# Mutating a minibinder against a Blastocystis AP complex sigma subunit

The target was the sigma subunit of an adaptor protein (AP) complex from Blastocystis, or possibly one domain of it.

Target sequence: MIQWVLLVSRQGKIRLQQFYTGATPREIQSITRNAINQVLSRPARYCNYIEQKDSKIVFKRFASLYFIISIDKDENELMALEFIQHYVEVLDQYYGNVCELDIIFHYDKAYHVLNELCIGGRILETNKREILRVCTAQDKMETDAKAASKTGFAGLSSLGL

Starting binder: PSPPEHISEELLKEVLEILRDFERLEAEEGGRLDEAERREFERVKYYAYLFEKQYREQEEEEQ

The site combined a basic patch (target R10, K13, R15 and R61), loops bearing A63, S64 and C99, and a helical surface exposing L101, D102 and F105. The 63-residue binder met it with two helices and an N-terminal loop. All structures and binding changes were computed, and none was checked by experiment. Each variant was built on the incumbent, the best design so far.

## E60->A + E61->A

Neither glutamate, at the end of binder helix 2, made steady target contact. The variant showed unchanged predicted binding and was set aside. The alanines were equally remote from the interface.

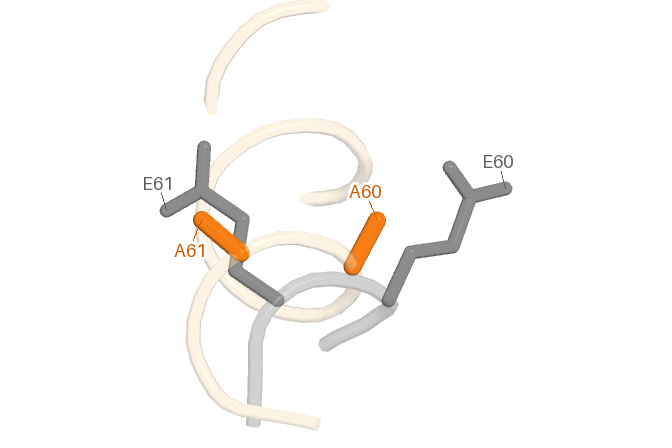
E60->A + E61->A, with no target residue near enough to draw; close-ups show old side chains gray, new ones orange and target residues blue. In every panel, a dashed line is a polar contact in that particular model; some don't hold up in repeat predictions, and the text doesn't count them.

## L25->E + F51->I

L25 in helix 1 lay against target R10, and F51 in helix 2 against target F105. Modelled binding held steady, and the incumbent stayed. Both contacts survived and E25 added a salt bridge to R10, perhaps offset by the loss of binder D21's hydrogen bond to target Q11.

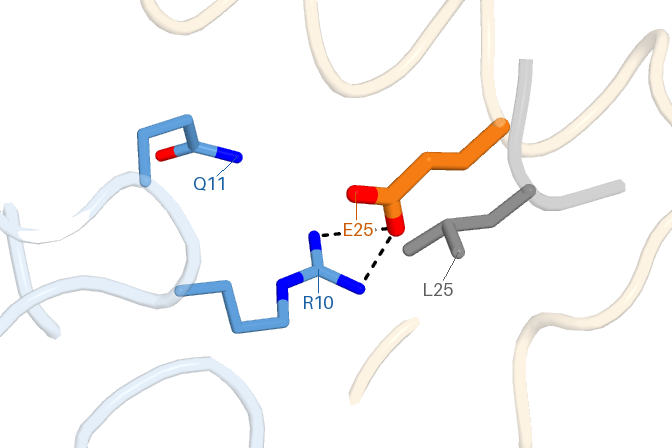
L25->E beside target R10 and Q11.

## I18->V + E60->A

I18 in helix 1 grazed target R15, E100, L101 and I104, while E60 had no steady partner. By the model's reckoning, the variant was a stronger binder, and it became the incumbent. V18 settled against target E100 and L101, and binder D34 gained a salt bridge to target R61. Since E60->A had appeared in a neutral variant, a closer fit of the smaller valine was the likelier cause.

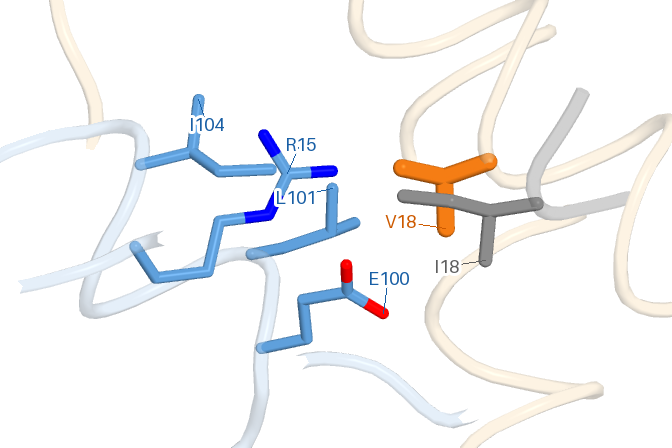
I18->V among target R15, E100, L101 and I104.

## S2->Y + L25->A + E40->R

The backbone of S2 hydrogen-bonded to target H106, and L25 touched target R10. E40 in helix 2 hydrogen-bonded to target S64 and the E100 backbone. The mutations shifted predicted binding sharply for the worse and were dropped. No reliable pose emerged, although arginine would plausibly crowd a site suited to hydrogen-bond acceptors.

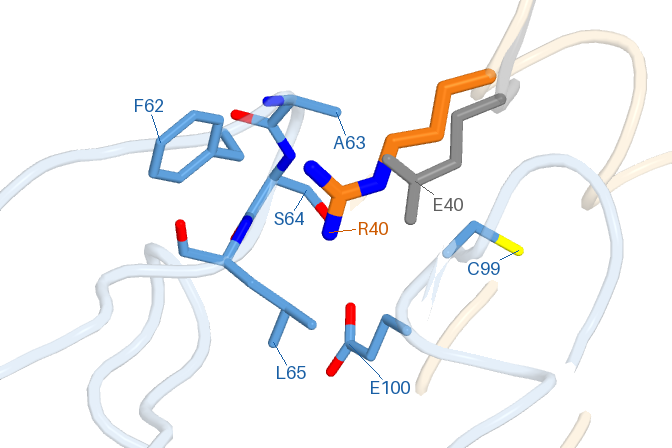
E40->R, laid onto the earlier pose, near target A63, S64, C99 and E100.

## S2->L + V15->P

S2 bonded to target H106, and V15 in helix 1 brushed target L101 and F105. Predicted binding suffered greatly, and the variant was discarded. P15 packed against both residues, but L2 and binder P1 lost their contacts. Proline lacks the amide hydrogen a helix needs, so it may have distorted helix 1.

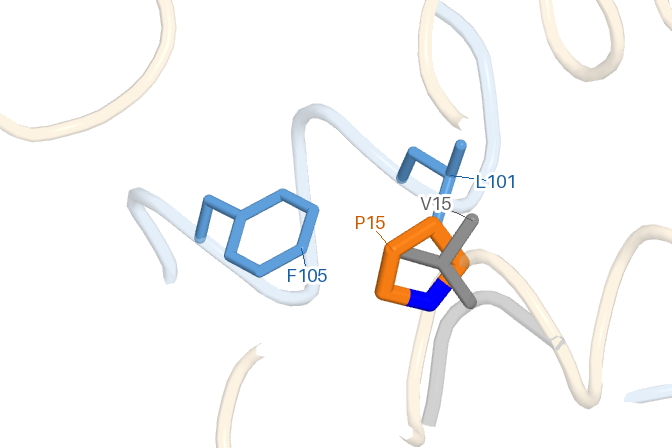
V15->P beside target L101 and F105.

## D21->L + D34->W

D21 in helix 1 rested on target Q11, and D34, in the loop between the helices, paired with target R61. The variant showed far poorer predicted binding and was rejected. The model could not place it confidently. Removing two acids facing a basic patch was a plausible cause.

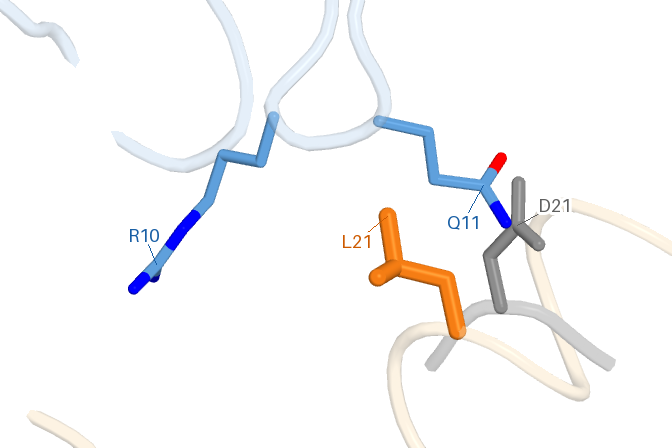
D21->L near target R10 and Q11.

## P1->E + S2->R + E14->S

P1 touched target Y94, Y95 and H106, and S2 bonded to H106. E14 in helix 1 formed salt bridges with target K13 and R15. Modelled binding deteriorated steeply, so the incumbent stayed. All three replacements only skimmed the target. Serine, short and uncharged, could not maintain the salt bridges, which probably contributed.

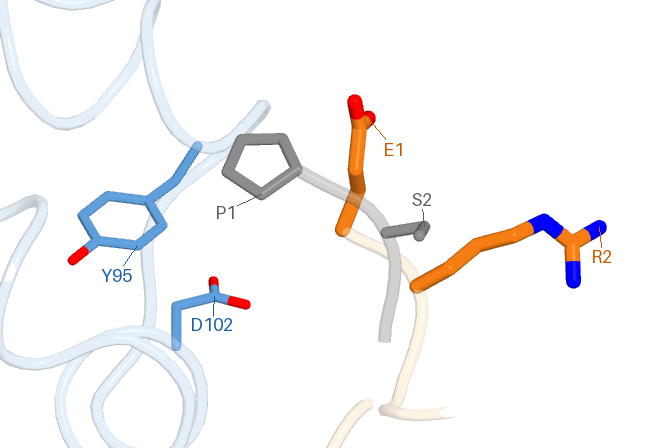
P1->E + S2->R near target Y95 and D102, with the old binder laid onto the new pose.

## L25->Q + Y47->R

L25 contacted target R10, while Y47 in helix 2 covered target L101 and F105. The model judged the variant a weaker binder, and it was not kept. Q25 scarcely reached R10. R47 left the hydrophobic pair for a salt bridge with target D102, which binder R43 lost. Nonpolar packing had apparently been traded for little net gain in charge pairing.

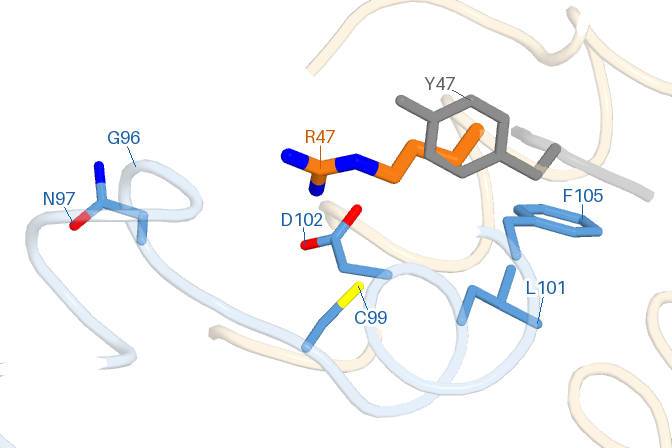
Y47->R among target C99, L101, D102 and F105.

## F22->Y + Y47->M

F22 in helix 1 lay on target S64, and Y47 on target L101 and F105. The mutations shifted predicted binding unfavorably and were abandoned. Both replacements kept those partners, though binder P1 lost its own. The contacts offered no clear explanation, but flexible methionine may have fitted less well than a ring.

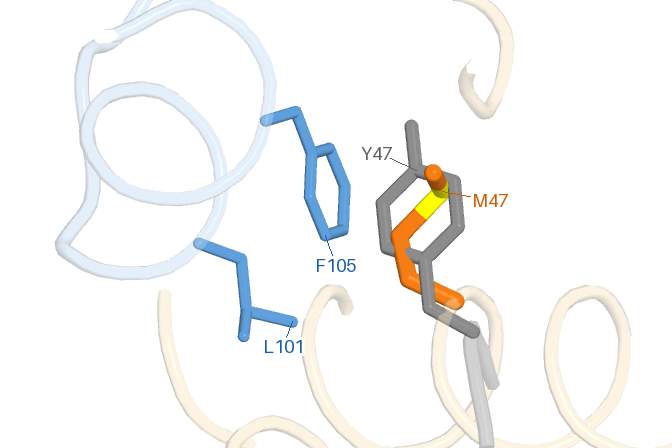
Y47->M against target L101 and F105.

## P3->T + E40->V + F51->I

P3 lightly touched target F105 and H106, E40 bonded to target S64 and E100, and F51 met F105. Predicted binding was essentially unaffected, and the incumbent remained. T3 made no steady contact, I51 retained F105, and V40 packed against target C99 without the hydrogen bonds. Relief of repulsion from E100, or binder D21's new salt bridge to target R10, may have compensated.

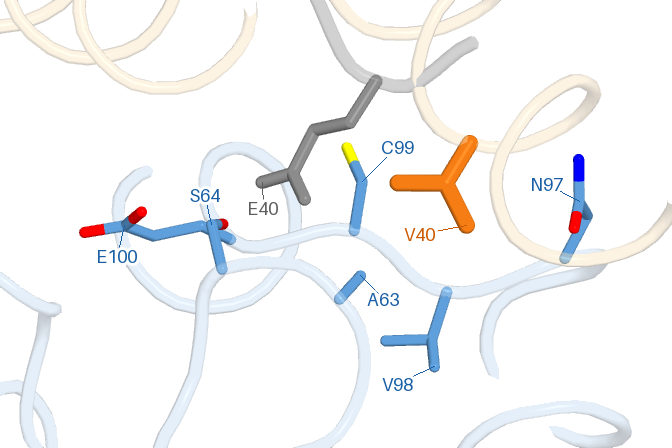
E40->V near target A63, S64, C99 and E100.

## E17->K + A36->G + E37->I

E17 in helix 1 paired with target K13. In helix 2, A36 and E37 touched target A63, and E37 also bridged target R10 and R61. The variant showed much poorer predicted binding and was discarded. It had no dependable pose. Reversing one charge and removing another probably spoiled the match to the basic patch, and glycine may have loosened the helix.

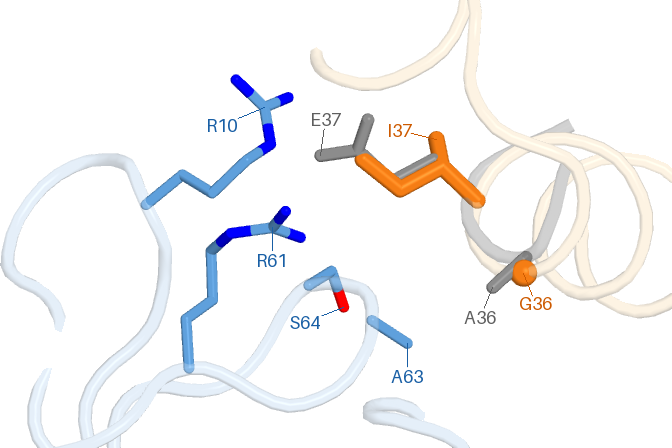
A36->G + E37->I near target R10, R61, A63 and S64.

## F22->R + R43->M

F22 contacted target S64. R43 in helix 2 bonded to the target N97 backbone and paired with target D102. Modelled binding deteriorated greatly, and neither mutation was kept. Both replacements made only glancing contact. Methionine offered neither charge nor a side-chain hydrogen-bond donor, while R22 brought positive charge toward the basic patch; either could have hurt.

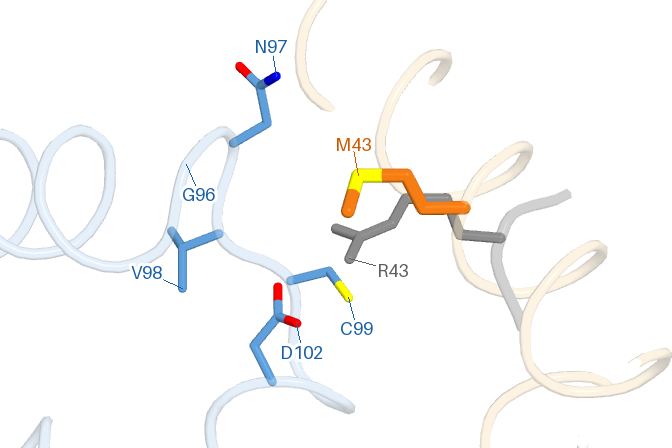
R43->M near target N97, C99 and D102.

## E10->A + D21->E + F51->A

E10 in helix 1 had no steady partner, D21 touched target Q11, and F51 touched target F105. The model rated this variant a stronger binder, making it the incumbent. E21 kept Q11, and neither alanine engaged the target, but binder P3 now packed against F105. The ring of F51 was evidently dispensable. Glutamate and alanine favor helices, which may have helped, though no mutation was isolated.

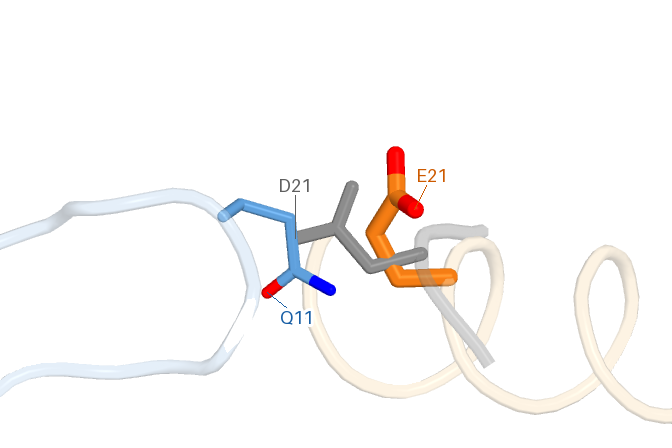
D21->E beside target Q11.

## P3->V + R43->K

P3 lay against target F105, and R43 engaged target N97, C99 and D102. The mutations shifted predicted binding favorably and were carried forward. V3 kept F105. K43 preserved the D102 salt bridge and bonded to the backbones of both target G96 and N97, suggesting that its compact ammonium group suited this loop. Valine may have shared the credit.

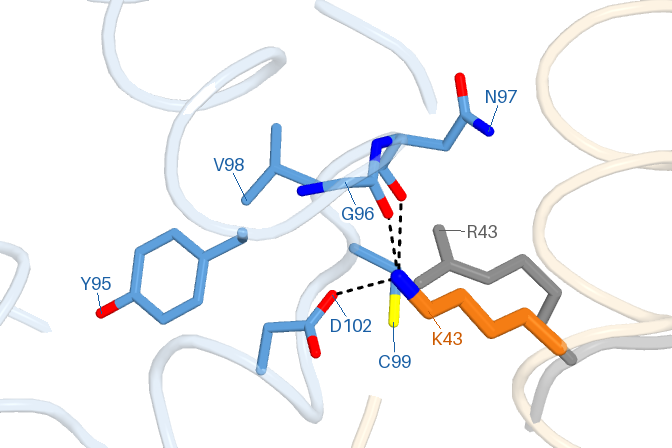
R43->K among target G96, N97, C99 and D102.

## P1->Q + D34->W + E40->S

P1 grazed target Y95 and D102, D34 paired with target R61, and E40 bonded to target S64 and E100. Predicted binding suffered severely, and the incumbent stayed. Q1 hardly touched the target, W34 made no steady contact, and binder E37 lost its bridge to target R10. The lost charge pairs probably mattered, and S40 retained neither glutamate's hydrogen bonds nor the packing that valine had managed.

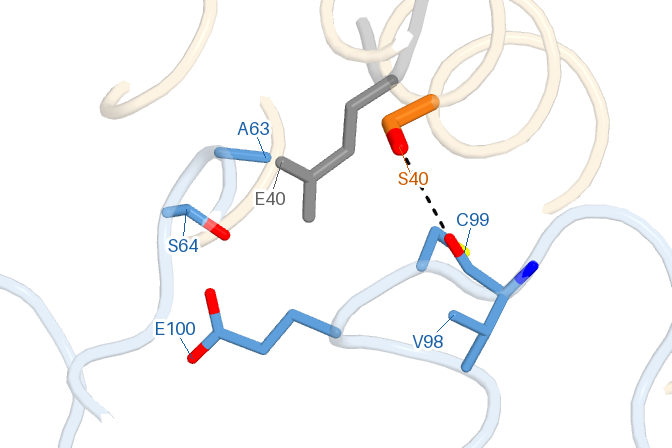
E40->S near target A63, V98 and C99.

## E17->D + E40->W

E17 paired with target K13, and E40 sat against target A63, S64, C99 and E100. The variant showed far poorer predicted binding and was rejected. D17 kept its salt bridge, while W40 packed against target F62, A63, V98 and C99. However, binder D34 lost target R61 and binder E37 lost target R10, suggesting that the bulky ring displaced its neighbors.

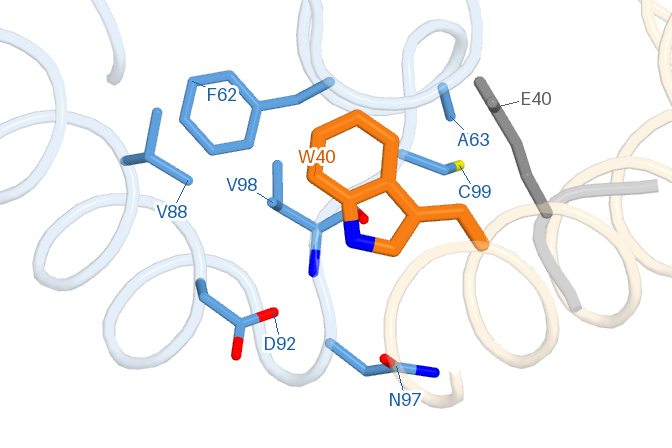
E40->W among target F62, A63, V98 and C99.

## The resulting design

The best design carried P3->V + E10->A + I18->V + D21->E + R43->K + F51->A + E60->A. It was predicted to bind far better than the starting binder, with a confidently modelled interface.

Final sequence: PSVPEHISEALLKEVLEVLREFERLEAEEGGRLDEAERREFEKVKYYAYLAEKQYREQEAEEQ

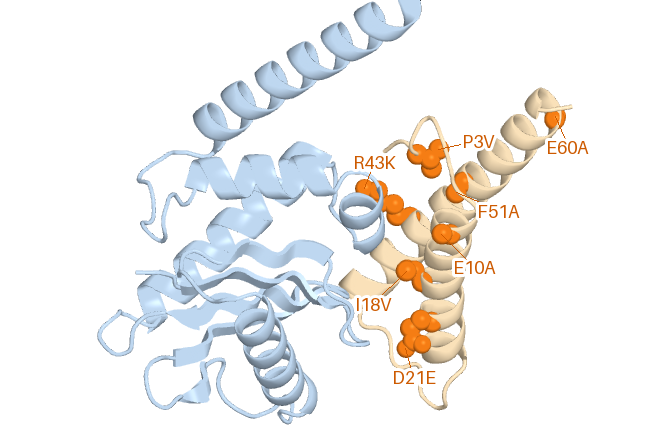
The final complex, with the target pale blue, the binder pale orange and mutated side chains as orange spheres.

## What this target wants from a binder

Although mutations were always tested in groups, the predictions favored three features. First, acidic binder residues at 14, 17, 34 and 37 matched target R10, K13, R15 and R61, with E21 bonding to target Q11. Second, binder V15, V18, V44 and Y47 covered the hydrophobic surface at target L101 and F105, joined by V3 and P4. Third, a cation at binder position 43, lysine in the best design, linked target D102 to the G96–N97 backbone.

The predictions also favored retaining binder S2, F22 and E40, although valine was tolerated at 40 in one combination. Positions 10, 51 and 60 needed no more than alanine. They argued against removing or reversing acids facing the basic patch, placing proline within helix 1, replacing Y47, and putting arginine, serine or tryptophan at position 40.